Biochemist: The target is a HigA-family addiction module antidote protein from Gammaproteobacteria.

Its sequence: MNRMHNPPHPGELIKETMETLNLSARALAKALDVAPSTVQRLISGKSDISPEMAIRLSIVIGSSEQVWMGMQDAYDLWQARQSIDVSKLRKLDFA

The starting minibinder: SEEEEIKRIIENAKKFLREEIEKLKKKGKISESDEFFTYYVARWILKSFSRGYEGGEEELKEMLRKMIKEILQ

The predicted pose of the binder on its target:
Amino acid sequence: MNRMHNPPHPGELIKETMETLNLSARALAKALDVAPSTVQRLISGKSDISPEMAIRLSIVIGSSEQVWMGMQDAYDLWQARQSIDVSKLRKLDFA
Amino acid sequence: SEEEEIKRIIENAKKFLREEIEKLKKKGKISESDEFFTYYVARWILKSFSRGYEGGEEELKEMLRKMIKEILQ
Repeated sequence: MNRMHNPPHPGELIKETMETLNLSARALAKALDVAPSTVQRLISGKSDISPEMAIRLSIVIGSSEQVWMGMQDAYDLWQARQSIDVSKLRKLDFA
Repeated sequence: SEEEEIKRIIENAKKFLREEIEKLKKKGKISESDEFFTYYVARWILKSFSRGYEGGEEELKEMLRKMIKEILQ
């Protein structure tokens, strides 16, 4: 999962799950024991899935902590690769 | 064309995914909620592949297989 091409933000999966289950942001926030604004920021892609949130999501919605974190990592790696210049980077020589 | 090849690979991967899930259902090794999430995460993977992932069909299938294993653990 970590080597993905322009993957969607994992909040899109949360949003799709809410739509499928006919679940409001307020209802999901209550189930996750977080503020509704926390859910809104996740589904809009304005905040990342933290390890704590990955635990909550794996228990409340499903999948696993590893899948939630993997999607976030893949998204973050793609964003970082678009912005950094690696042409000057060389492997260290460990003697 | 390359676009037709990518579409064919994606359709083959979807068929592979359905077959793997049916095997797990026959063995009683996947719940309805895990099946639901497997398809949703698969959609996420396939969307990335359609945007320009440079791997082949076998790499895509292996990625789906690994994802299923991670969901079920």

Structural biologist: Every structure here is a model, and every binding outcome is predicted rather than measured.

Biochemist: Binder R43 forms a salt bridge with target E16. Could R43Y cost the binder some grip?

Structural biologist: No, the predicted grip stays about the same. Tyrosine rests against target L13 and E16, so packing may offset the lost charge pair. The starting design remains the current lead.

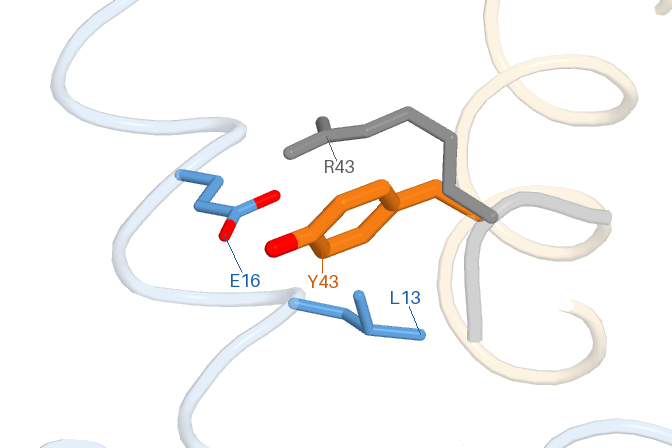
R43Y beside target L13 and E16, with the old side chain gray, the new one orange and target residues blue. The close-ups each come from a single predicted structure, whose polar contacts are dashed; the text goes by what most predictions agree on, which may be fewer bonds.

Biochemist: Binder F37 lies against target I61, G62 and S63, and binder I45 against target M4. Is F37N+I45Q less sticky?

Structural biologist: No, it is modeled as about equally sticky and is set aside. Both residues keep their neighbors, and N37 hydrogen-bonds to the target's I61 backbone, perhaps compensating for the missing ring.

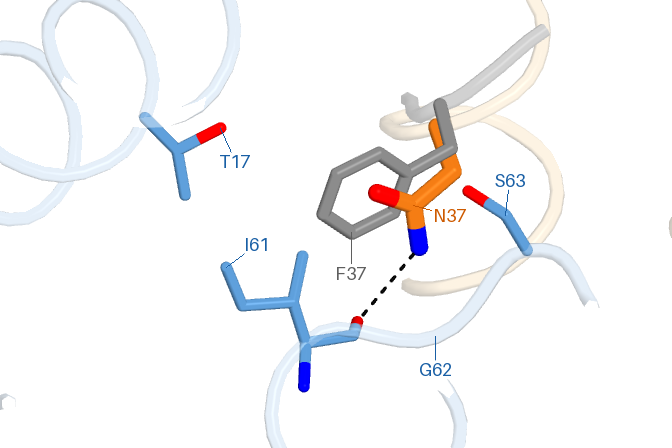
F37N near target T17, I61, G62 and S63.

Biochemist: Binder W44 nestles among target M4, P7, P8, M71 and A74, hydrogen-bonding to P8's backbone. The binder's loop residue G52 grazes target H5. What is your estimate for W44Y+G52Q?

Structural biologist: It is predicted to impair binding severely. No reliable pose emerges. Losing tryptophan's broad ring may matter, but neither substitution is isolated.

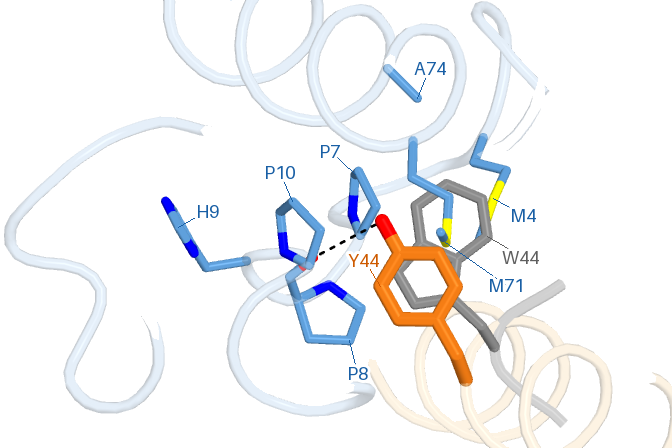
W44Y among target M4, P7, P8 and M71.

Biochemist: Is F37W+W44F+I45L, at those same contact positions in the binder's second helix, bad news?

Structural biologist: Yes, very bad news for predicted binding. The placement is uncertain. All three stay hydrophobic, suggesting that greasiness alone is insufficient.

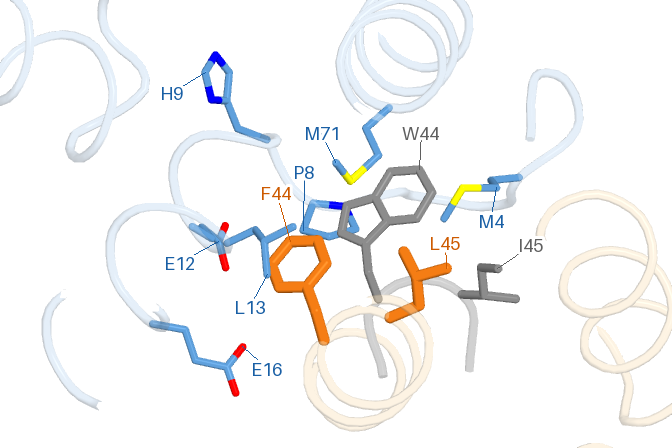
W44F and I45L near target M4, P8, L13 and M71.

Biochemist: Binder Y40 touches target L13 and E16 and hydrogen-bonds to T20, while binder Y53 skims target R3 and H5. Does Y40V+W44K+Y53T enhance binding?

Structural biologist: No, predicted binding falls sharply, with no dependable pose. Lysine's charge plausibly suits tryptophan's largely nonpolar pocket poorly, though the other substitutions may contribute.

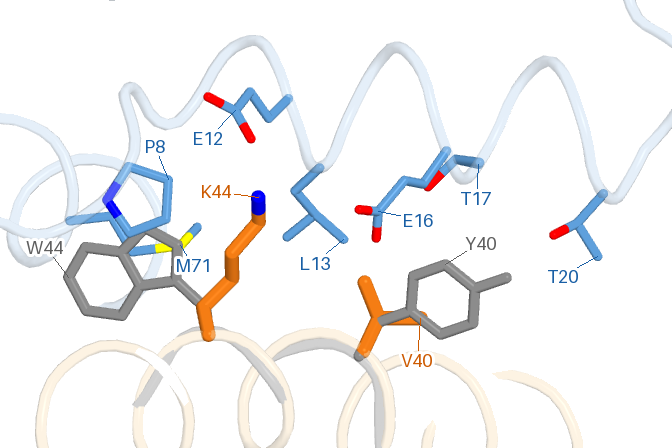
W44K and Y40V overlaid on the earlier design's pose, near target P8, L13, T20 and M71.

Biochemist: Is Y40Q, replacing that same tyrosine alone, a gain-of-affinity substitution?

Structural biologist: Yes, predicted affinity improves greatly. Glutamine hydrogen-bonds to target T17. Binder F36 now reaches target T17 and L21, and binder V41 reaches target L13, so the slimmer side chain may let the helix settle closer. This becomes the current lead.

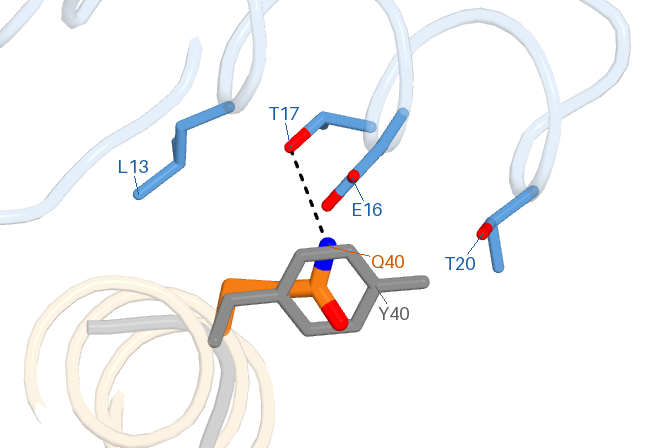
Y40Q beside target L13, E16, T17 and T20.

Biochemist: Binder S48 hydrogen-bonds to the target's H5 backbone and touches P7, while binder G52 grazes that histidine. Could S48Y+G52N cost some grip?

Structural biologist: Yes, the predicted grip loosens drastically. Without a trustworthy pose, I can only suspect that tyrosine is too bulky so near the target's backbone.

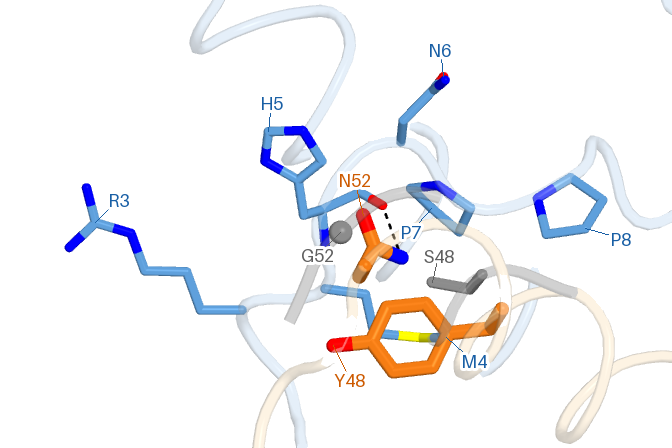
S48Y and G52N near target H5, N6 and P7.

Biochemist: Binder F37 now contacts target T17, I61 and G62, while binder D34 and K66 have no consistent partner. Is D34N+F37M+K66E less sticky?

Structural biologist: No, it is modeled as stickier and becomes the current lead. M37 fits against target G62, S63 and W68, N34 brushes target S63, and binder E66 remains unengaged. Flexible methionine may fit better, but the credit belongs to the combination.

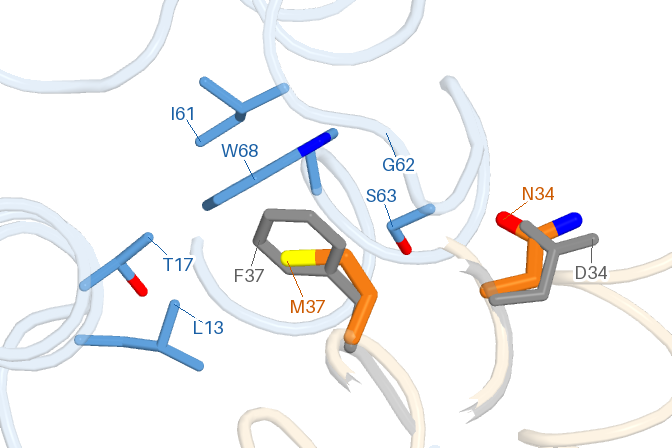
F37M and D34N near target G62, S63 and W68.

Biochemist: Binder V41 meets target L13, V67 and M71. Binder R51 makes backbone-mediated hydrogen bonds with target H5 and N6, and leans on N6 and P8. What is your estimate for M37N+V41N+R51H?

Structural biologist: It is expected to impair binding. N37 hydrogen-bonds to the target's I61 backbone, N41 to target S63, and H51 retains only target N6. The new polar bonds apparently cannot repay the lost packing.

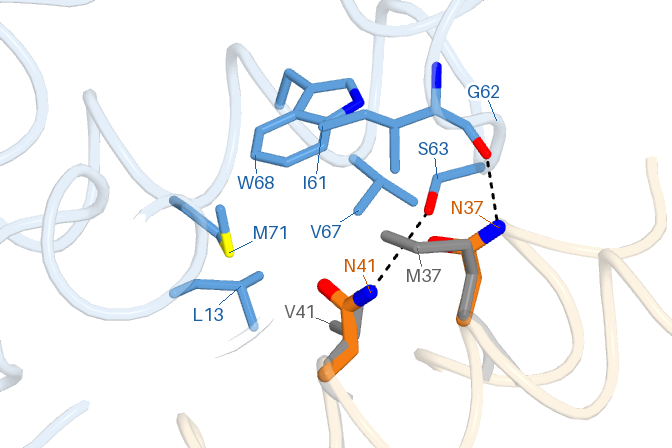
M37N and V41N near target L13, I61, S63 and V67.

Biochemist: The binder's loop residue E54 only just reaches target R3. Is E54Y bad news?

Structural biologist: Neither good nor bad, by prediction, so the current lead stands. Tyrosine lies along target R3, M4 and H5, but the contacts don't explain why that brings no gain.

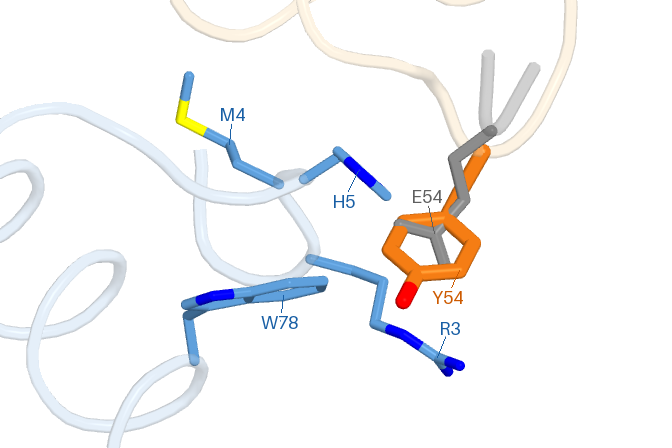
E54Y beside target R3, M4 and H5.

Biochemist: Does R51V alone, replacing the arginine beside target H5, N6 and P8, enhance binding?

Structural biologist: No, it reduces predicted binding. Valine scarcely reaches target H5 and N6, and the hydrogen bonds disappear. This position probably needs length and polarity.

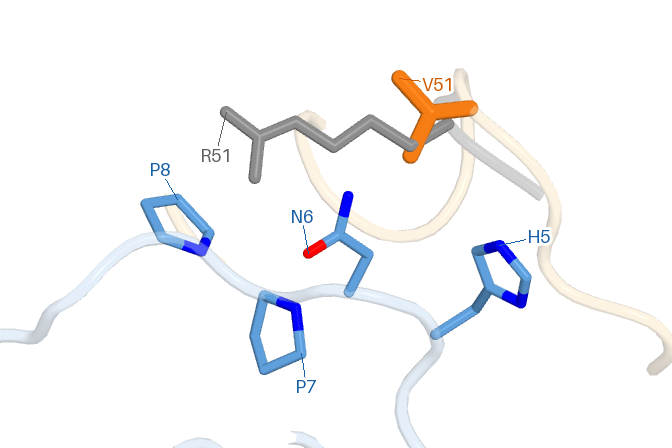
R51V near target H5, N6, P7 and P8.

Biochemist: Binder S33 has no stable contact, and E70, in the binder's third helix, hydrogen-bonds through its backbone to target S64. Does S33Q+E70L gain affinity?

Structural biologist: Yes, predicted affinity improves, making this the current lead. Q33 hydrogen-bonds to the target backbone at V60 and I61. L70 keeps its backbone bond and adds packing against target Q66 and V67. Either glutamine's reach or leucine's nonpolar surface could be responsible.

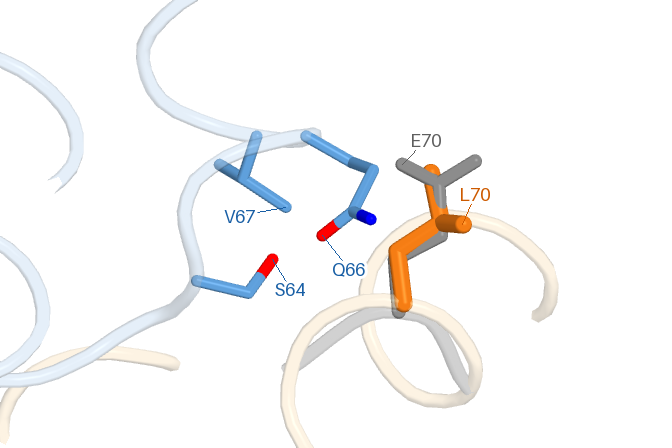
E70L beside target S64, Q66 and V67.

Biochemist: Binder Q33 holds that backbone stretch, G52 grazes target H5, and binder I71 touches target S63. Could Q33R+G52Q+I71M cost some grip?

Structural biologist: No, the predicted grip is much as before, and the current lead stays. R33 bonds to the target backbone at S58 and I59, Q52 meets target H5, N6 and W78, and binder M71 adds target V67. However, binder Q40 and V41 leave target L13, possibly canceling the gains.

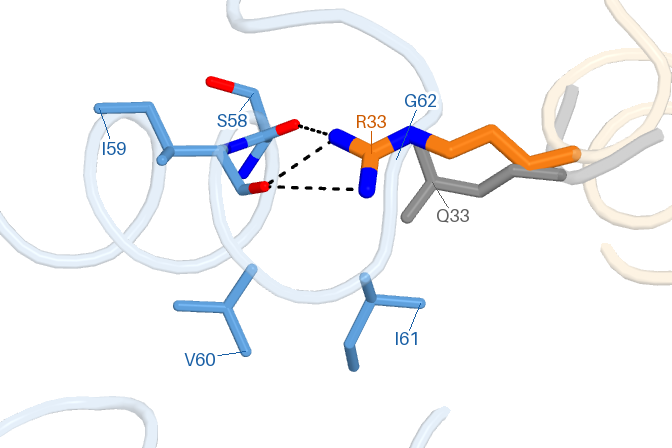
Q33R near target S58, I59, V60 and I61.

Biochemist: Binder W44 still fills its pocket, and binder M63 rests on target M4. Is W44Y+M63I less sticky?

Structural biologist: Yes, it is modeled as less sticky. Tyrosine hydrogen-bonds to the target backbone at P8 and M71, but binder positions 40, 41 and 44 all lose target L13. Binder I63 leaves target M4 and merely brushes M1. Poorer packing likely outweighs the added bond.

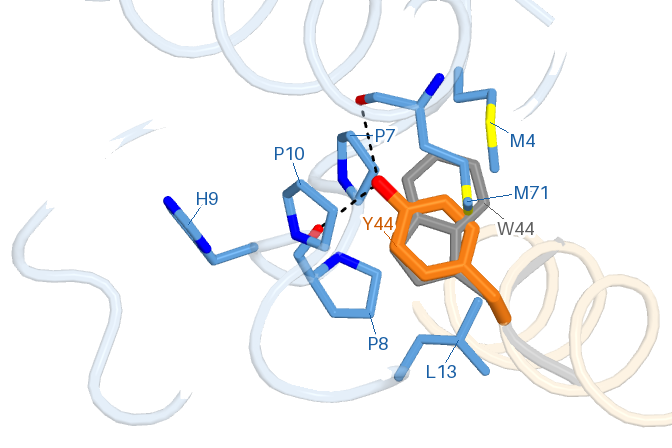
W44Y among target M4, P8, L13 and M71.

Biochemist: Binder L70 contacts target S64, Q66 and V67. What is your estimate for L70I?

Structural biologist: It is predicted to impair binding. Isoleucine keeps the packing but loses the backbone hydrogen bond to target S64, perhaps because branching nearer the backbone shifts the helix.

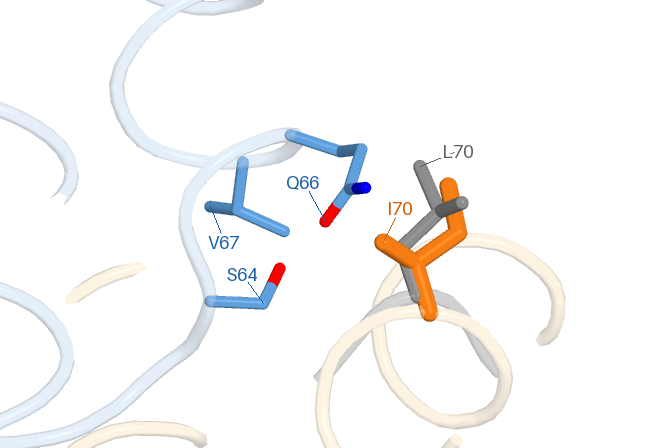
L70I beside target S64, Q66 and V67.

Biochemist: Binder K47 touches target P8 and forms a salt bridge with E16. Is K47M bad news?

Structural biologist: Yes, it is bad news for predicted binding. Methionine still touches target P8 but cannot pair with E16, suggesting that the charge matters.

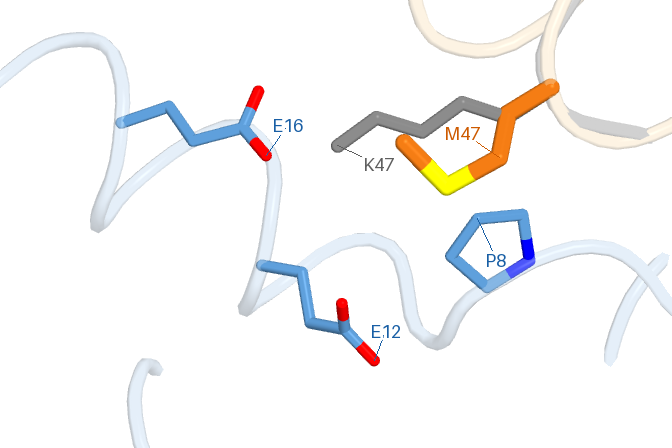
K47M near target P8, E12 and E16.

Biochemist: Which design comes out best overall?

Structural biologist: The one carrying S33Q+D34N+F37M+Y40Q+K66E+E70L, predicted to bind far better than the start, with a confidently modeled interface.

Its sequence: SEEEEIKRIIENAKKFLREEIEKLKKKGKISEQNEFMTYQVARWILKSFSRGYEGGEEELKEMLREMIKLILQ

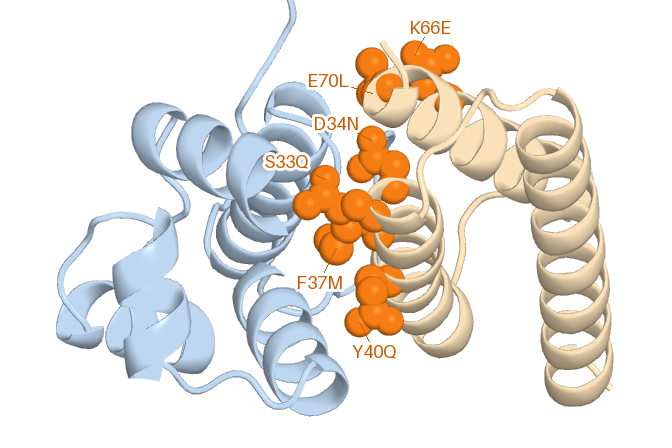
The final complex, with the target pale blue, the binder pale orange and substituted side chains as orange spheres.

Biochemist: What does this target want from a binder?

Structural biologist: The predictions favor an interface carried by the binder's second helix: tryptophan at 44, glutamine at 40 facing target T17, positive charge at 47 facing target E16, and long, polar arginine at 51. Combined substitutions more tentatively support nonpolar residues at 37 and 41, small serine at 48 and backbone-binding glutamine at 33. On the third helix, they favor leucine at 70 and possibly methionine at 63.

They argue against isoleucine at 70, neutralizing 47, shortening 51 or enlarging 48. Every variant replacing W44 also fares worse, although each carries other substitutions. Extra contacts from binder loop positions 52 and 54 bring no clear predicted benefit.